Student: Here is the target, a fimbrial protein from Vibrio: INMKKILFLVGVSSCLLTGQALATSGNATLSSSGNLVASSCDFELQDTTGSPLSSVSLPDISESNVFKLTNNGLATDEFGSPFQLAFSNCENTESIRMTYSEDAQTGTAEGINLVLVDASVKQDPSSIPNLFISGASTGVKQFSINYERNVENNEDVVIGSAAKVFNFVVTYL

And here is the starting antibody Fv, with each chain numbered sequentially: VH: EVKLVESGGDLVKPGGSLKLSCAASGFTFSNYDMSWVRQTPDKRLEWVATIYKGSSSPYYPDSVKGRFTISRDNAKNTLYLQIDSLKSEDTAIYFCARLVGNSLFLYWGQGTSVTVSS VL: DIVMTQSPATLSVTPGDRVSLSCRASQTINKLLHWYQQKSHESPRLLIKFATRLVSGIPSRFSGSGSGSDFTLSINSVEPEDVGVYYCQNRHGATYTFGGGTKLEIK

Backbone model:
Amino acid sequence: INMKKILFLVGVSSCLLTGQALATSGNATLSSSGNLVASSCDFELQDTTGSPLSSVSLPDISESNVFKLTNNGLATDEFGSPFQLAFSNCENTESIRMTYSEDAQTGTAEGINLVLVDASVKQDPSSIPNLFISGASTGVKQFSINYERNVENNEDVVIGSAAKVFNFVVTYL
Amino acid sequence: EVKLVESGGDLVKPGGSLKLSCAASGFTFSNYDMSWVRQTPDKRLEWVATIYKGSSSPYYPDSVKGRFTISRDNAKNTLYLQIDSLKSEDTAIYFCARLVGNSLFLYWGQGTSVTVSS
Amino acid sequence: DIVMTQSPATLSVTPGDRVSLSCRASQTINKLLHWYQQKSHESPRLLIKFATRLVSGIPSRFSGSGSGSDFTLSINSVEPEDVGVYYCQNRHGATYTFGGGTKLEIK
Repeated sequence: INMKKILFLVGVSSCLLTGQALATSGNATLSSSGNLVASSCDFELQDTTGSPLSSVSLPDISESNVFKLTNNGLATDEFGSPFQLAFSNCENTESIRMTYSEDAQTGTAEGINLVLVDASVKQDPSSIPNLFISGASTGVKQFSINYERNVENNEDVVIGSAAKVFNFVVTYL
Repeated sequence: EVKLVESGGDLVKPGGSLKLSCAASGFTFSNYDMSWVRQTPDKRLEWVATIYKGSSSPYYPDSVKGRFTISRDNAKNTLYLQIDSLKSEDTAIYFCARLVGNSLFLYWGQGTSVTVSS
Repeated sequence: DIVMTQSPATLSVTPGDRVSLSCRASQTINKLLHWYQQKSHESPRLLIKFATRLVSGIPSRFSGSGSGSDFTLSINSVEPEDVGVYYCQNRHGATYTFGGGTKLEIK
């Protein structure tokens, strides 16, 4: 049912409907930087079709789907938003290293964090493996941003918005 | 039982430094965000640092940024607060607190007292 | 930053009284408002989370109300053990802000 049709009906503040907005939304801003002076490759953050991007919007996750997760559990891949780090024009590079940092999460949601994921495994900057270029002049490394539940009790889940900035730093070896 | 025990509070002179510790037990320390909250002599509570369980950089209010450094040793289940360039305004009882989710300070230690006096 | 303003600064009551403590945020914070009690020589204790949700183990005489920027902690029949200071707290962005506190005392 379209909410706008319901707005013709006088005095129904529940036209916002209690079932509407029963989901947490996620937005991740992706920022990258490199050592401009020492670069032997070009790097770009892209969607999975190869178009440049600077943010991803995650699929909404309902309160009931958050309730199915355990504390520190990741949402299933359907709630994630894939992106890729593309590299090109690489010369004489034996390997590259990627690190990242996160700004503090903002927004109104509680009990949910945005996290970086590689192949369904949550990443931590202290443990990200090196990227290697085995003589290739171009390539991509795919990641996702997904939701992680960070509360033990369902009563501590509050639906709302979640936003986080992920800052990627590429270092040439 | 969740337990947080602060130590390292002392009487120090302005411009000095101090390192506070918080020993944690009764929970998997590495799974939780941790904060320091201080209570000044006028009984006001002021948050001073948060360190996250994951990769997010620690965060500080402007009033202490650059002078306070929060850190953790997950192998020792210990939270730390390094306080440099101490000012008289830093006189307070310092509490270690465990966050639940993003905004709840559910568990608190008993506090350790820091006095900055000439 | 958000400013959290509590009133009154001190509230003197007789056991059995119904009391209300006020907390006002300088901008809307929806329901992201928590209440703490601190008794003399003790650490703060969480009473109410998300403006209205009573924490397990806290007596039912405590309740919270409000949304947006104006919030109230109510005690429907004050007991002598309720003496202490009450703080509201919010997280906005990555910062945590406490109100100045309301001291509850018995006449």

What is the site like?

Tutor: It is mostly loops, rich in acidic target residues such as Glu102, Glu110, Glu155 and Asp156. All the structures and binding outcomes we discuss are computed, not measured. We compare each mutant with the parent, the best design so far.

Student: Heavy-chain Ser103 hydrogen-bonds to target Glu110 through both backbone and side chain. Tell me whether S103G leaves predicted binding better or worse.

Tutor: Far worse, with no reliable binding pose. Losing the hydroxyl and loosening the loop may both contribute.

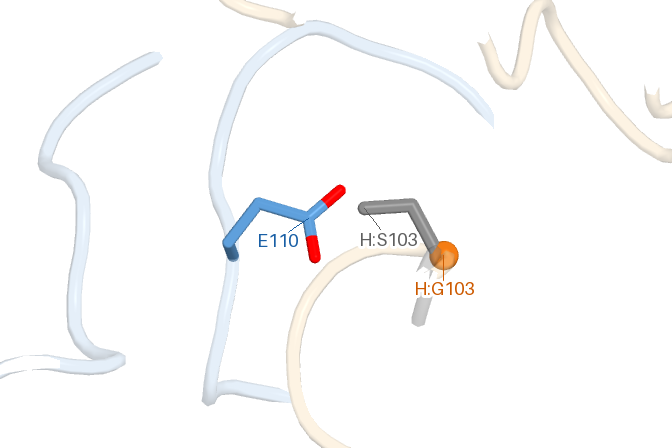
Heavy-chain S103G overlaid on the parent's pose near target Glu110, with the old side chain gray, the new orange and the target blue. Throughout, dashed lines are the polar contacts of just the one model drawn; a bond that most other predictions lack is treated as absent in the text.

Student: Light-chain Lys49, in the framework, lies against target Glu155 and forms salt bridges with it and Asp156. Is K49R predicted to bind less well?

Tutor: Yes, less well. Arginine keeps both bridges but loses the packing, and heavy-chain Ser57 loses its backbone bond to target Glu102. Charge alone seems insufficient.

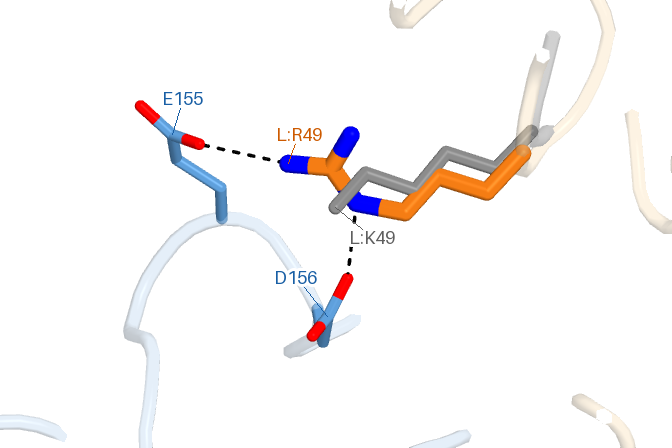
Light-chain K49R beside target Glu155 and Asp156.

Student: Heavy-chain Asn102 hydrogen-bonds to target Glu110, Gly111 and Asn113, while light-chain Phe50 rests against target Glu110, Asp156 and Val158. Explain what heavy-chain N102R with light-chain K49R/F50I does.

Tutor: It greatly impairs predicted binding. No convincing complex emerges, and the damage cannot be assigned to any one swap.

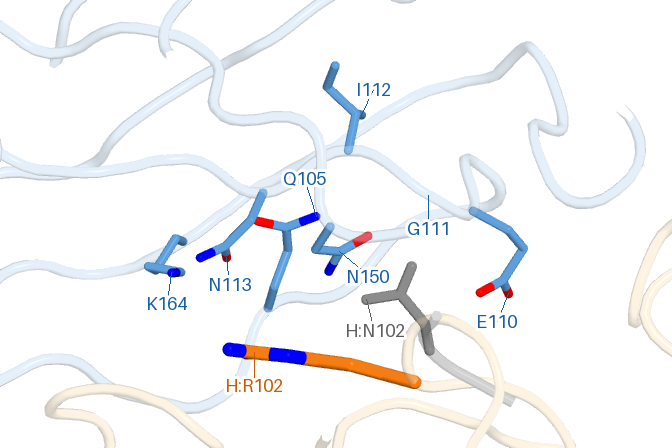
Heavy-chain N102R near target Glu110, Gly111 and Asn113.

Student: Light-chain Leu32, in CDR-L1, contacts target Thr108 and Glu110. What does L32F do to predicted affinity?

Tutor: It lowers it sharply, leaving the pose uncertain. The larger nonpolar ring may fit poorly among these polar neighbours.

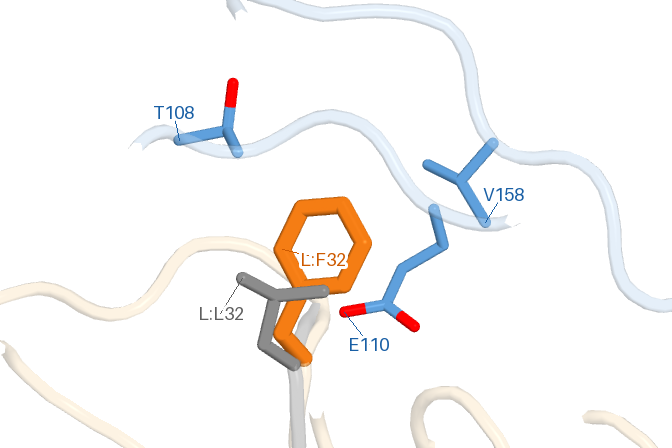
Light-chain L32F overlaid on the parent's pose near target Thr108, Glu110 and Val158.

Student: Back to heavy-chain Ser103 and its bonds to target Glu110. Is S103N predicted to bind more strongly?

Tutor: No, it appears far weaker, with no dependable pose. Asparagine can hydrogen-bond too, but perhaps not at serine's short reach.

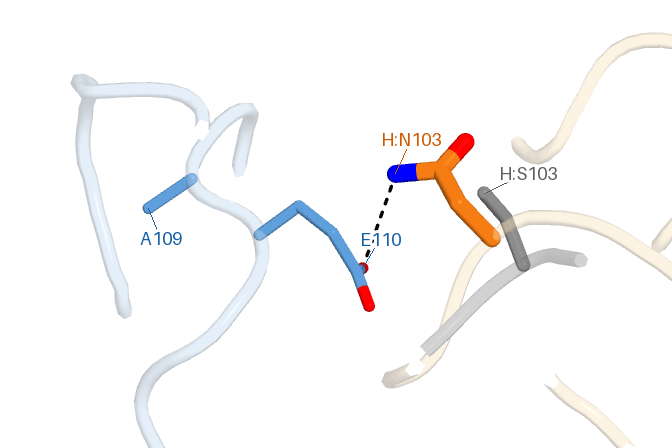
Heavy-chain S103N beside target Ala109 and Glu110.

Student: Should I expect heavy-chain S103R, facing that same glutamate, to leave binding intact or change it?

Tutor: Expect a large change for the worse, and no settled pose despite the complementary charge. Together, these swaps suggest that serine's size and hydroxyl both matter.

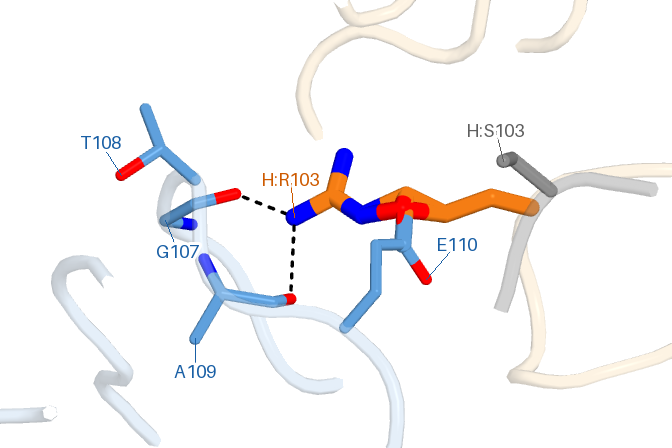
Heavy-chain S103R near target Thr108, Ala109 and Glu110.

Student: Heavy-chain Gly101, in CDR-H3, grazes target Glu110, Asn150 and Val151. Is modelled binding better or worse with G101V?

Tutor: Much worse, and the antibody cannot be placed reliably. Branched valine may crowd the site or strain the loop.

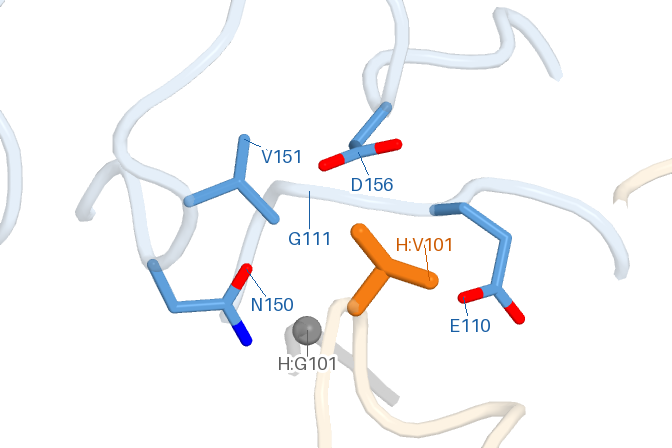
Heavy-chain G101V overlaid on the parent's pose near target Glu110, Asn150 and Val151.

Student: Light-chain K49S replaces the lysine bridging target Glu155 and Asp156. Is it predicted to bind less well?

Tutor: Yes. Serine makes no lasting target contact, and other contacts rearrange. Given the arginine result, lysine probably supplies both charge and fit.

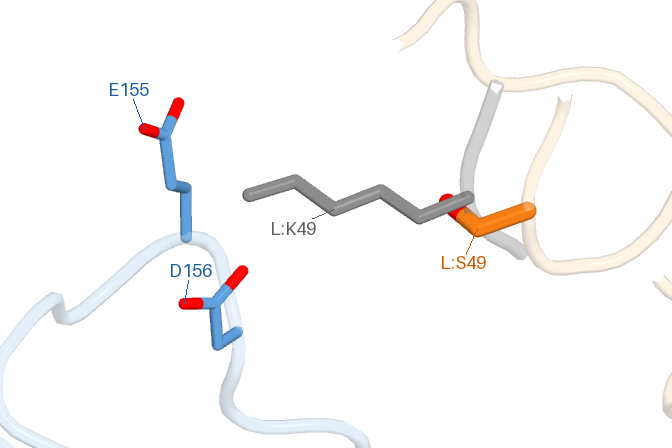
Light-chain K49S beside target Glu155 and Asp156.

Student: Heavy-chain Ser57, in CDR-H2, bonds backbone to backbone with target Glu102. Explain what S57F does.

Tutor: It severely impairs predicted binding, giving no trustworthy pose. Even a backbone bond needs room, which a bulky ring might deny.

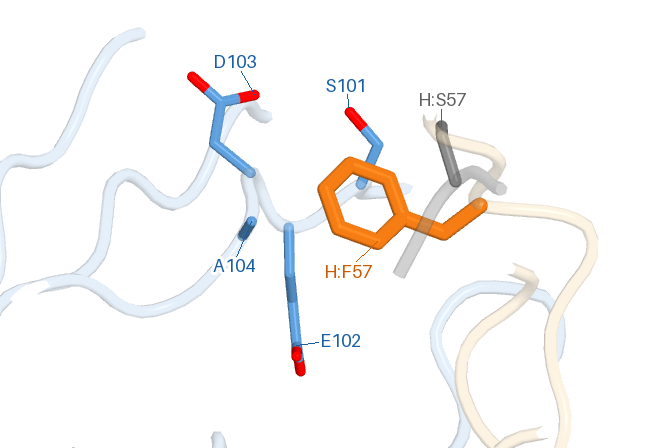
Heavy-chain S57F near target Glu102, Asp103 and Ala104.

Student: Tell me what heavy-chain G101N, at that lightly touching glycine, does to predicted affinity.

Tutor: It lowers it greatly, with the pose unresolved. Polar and nonpolar replacements both suffer, so glycine's smallness or backbone freedom probably matters.

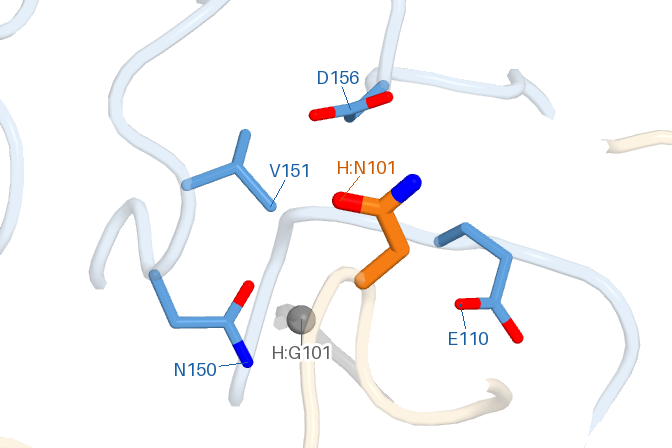
Heavy-chain G101N overlaid on the parent's pose near target Glu110, Asn150 and Val151.

Student: Heavy-chain Ser56 sits against target Glu102 and hydrogen-bonds to it. Is S56K predicted to bind more strongly?

Tutor: No, far more weakly, without a credible pose. Lysine may be too long for this close contact, whatever its charge.

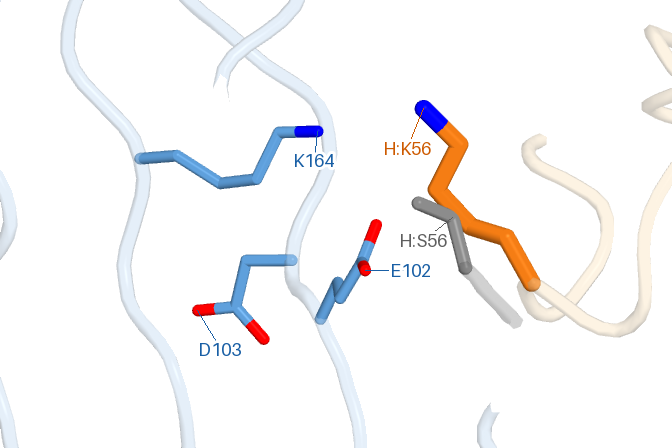
Heavy-chain S56K near target Glu102, Asp103 and Lys164.

Student: The parent is still the starting design, whose heavy-chain Asp33, in CDR-H1, has no consistent target contact. Should I expect D33Y to change binding?

Tutor: Yes, expect a change for the better, and this becomes the parent. Tyrosine only brushes target Asn113 and Asn150. Elsewhere, heavy-chain Val100 meets target Asp156 and light-chain Arg91 gains a salt bridge to target Glu110, while CDR-H2 loses hydrogen bonds to target Glu102 and packing against Pro125. Removing a negative charge near an acidic surface may help, but the contacts give no clear explanation.

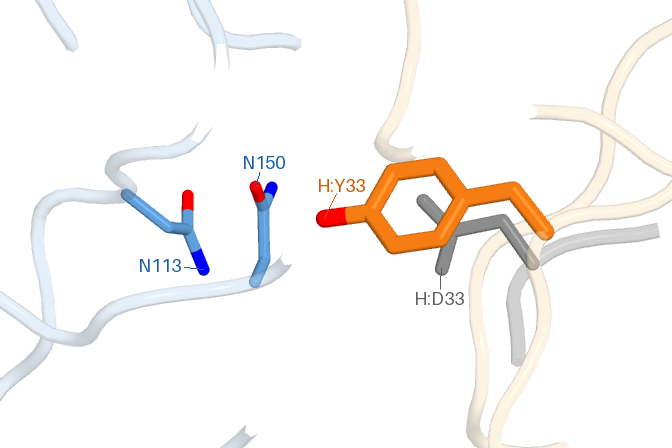
Heavy-chain D33Y beside target Asn113 and Asn150.

Student: Heavy-chain Gly54, in CDR-H2, just reaches target Ser126. Does G54Y leave predicted binding better or worse?

Tutor: Better, so it joins D33Y in the parent. Tyrosine lies against target Asp124, probably filling unused space. Heavy-chain Ser56 also gains packing against target Pro125, and light-chain Arg53 against target Glu155.

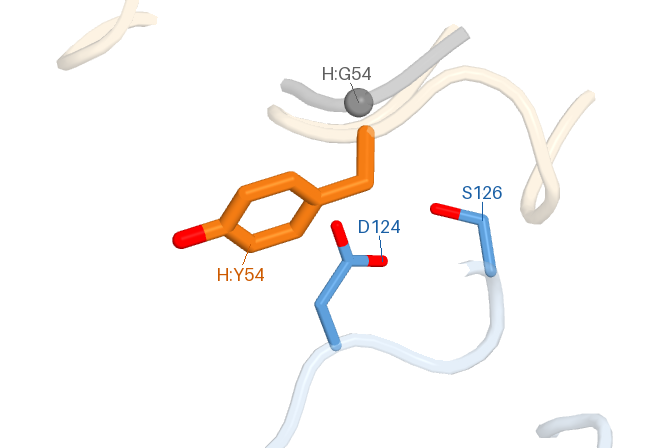
Heavy-chain G54Y beside target Asp124 and Ser126.

Student: Light-chain Gly93, in CDR-L3, skims target Ala104, Gln105 and Thr106. Is G93P predicted to bind less well?

Tutor: No, about as well, and the parent stays. Proline contacts target Thr106 and hydrogen bonds form elsewhere to target Gln105, but light-chain Leu32 and Arg91 lose contacts with target Glu110. The gains and losses plausibly cancel.

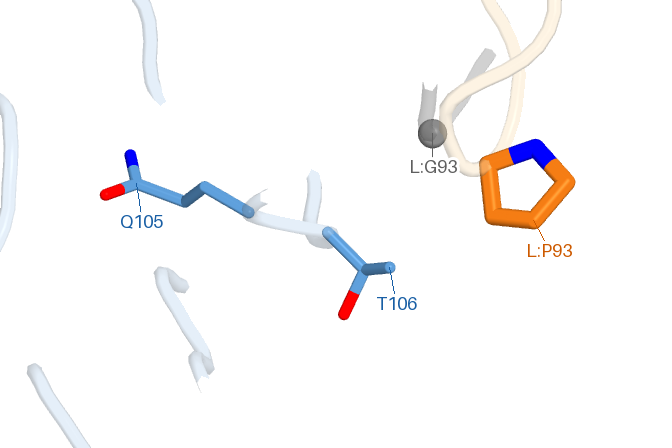
Light-chain G93P beside target Gln105 and Thr106.

Student: In the parent, heavy-chain Leu104 has no stable target contact, light-chain Leu32 touches target Glu110 and Val158, and light-chain Gly93 still skims the target. Explain what heavy-chain L104Y with light-chain L32H/G93D does.

Tutor: It enhances predicted binding, and all three swaps are kept. The tyrosine packs against and hydrogen-bonds to target Asp156. The histidine retains leucine's packing and adds hydrogen bonds to target Glu110 and the Thr108 backbone, which phenylalanine's ring could not offer. The aspartate contacts target Thr106 and bonds to the Gly107 backbone. Better polar pairing is a likely reason, though no single swap can take the credit.

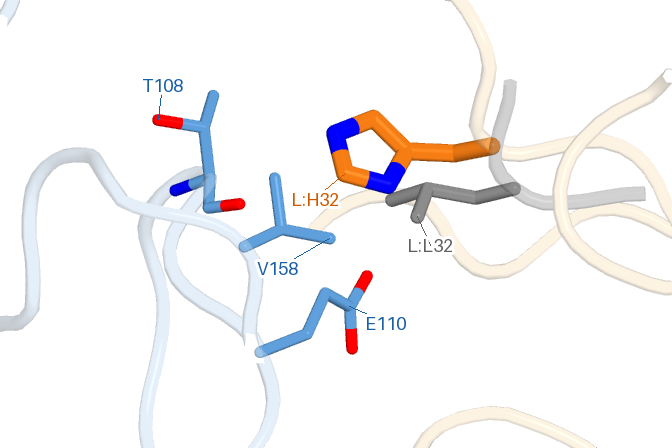
Light-chain L32H near target Thr108, Glu110 and Val158.

Student: Which design is best overall?

Tutor: The one carrying heavy-chain D33Y/G54Y/L104Y and light-chain L32H/G93D. It has a confidently modelled interface and is predicted to bind far better than the start: VH: EVKLVESGGDLVKPGGSLKLSCAASGFTFSNYYMSWVRQTPDKRLEWVATIYKYSSSPYYPDSVKGRFTISRDNAKNTLYLQIDSLKSEDTAIYFCARLVGNSYFLYWGQGTSVTVSS VL: DIVMTQSPATLSVTPGDRVSLSCRASQTINKHLHWYQQKSHESPRLLIKFATRLVSGIPSRFSGSGSGSDFTLSINSVEPEDVGVYYCQNRHDATYTFGGGTKLEIK

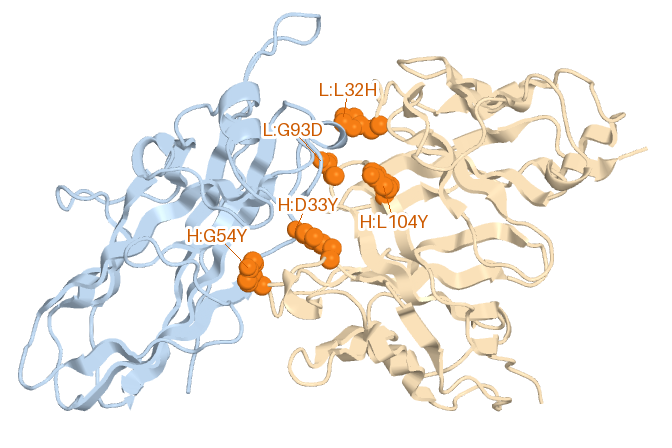
The final complex, target pale blue and binder pale orange, with side chains that differ from the start as orange spheres.

Student: So what does this target want from a binder?

Tutor: The predictions favor well-fitted partners for its acidic loops. Target Glu110 takes hydrogen bonds from heavy-chain Ser103 and light-chain His32, a salt bridge from light-chain Arg91, and packing from light-chain Phe50. Target Glu155 and Asp156 pair with light-chain Lys49, preferred over arginine or serine.

The favored design also has heavy-chain tyrosines at 33, 54 and 104, which end up against target Asn113, Pro125 and Asp156 respectively, though Tyr104 and light-chain His32 and Asp93 are supported only as a set.

The predictions argue against replacing heavy-chain Gly101 or Ser103, and against lysine at heavy-chain 56 or phenylalanine at heavy-chain 57 or light-chain 32. They favor building out from positions with little contact over forcing positive charge into close, existing ones.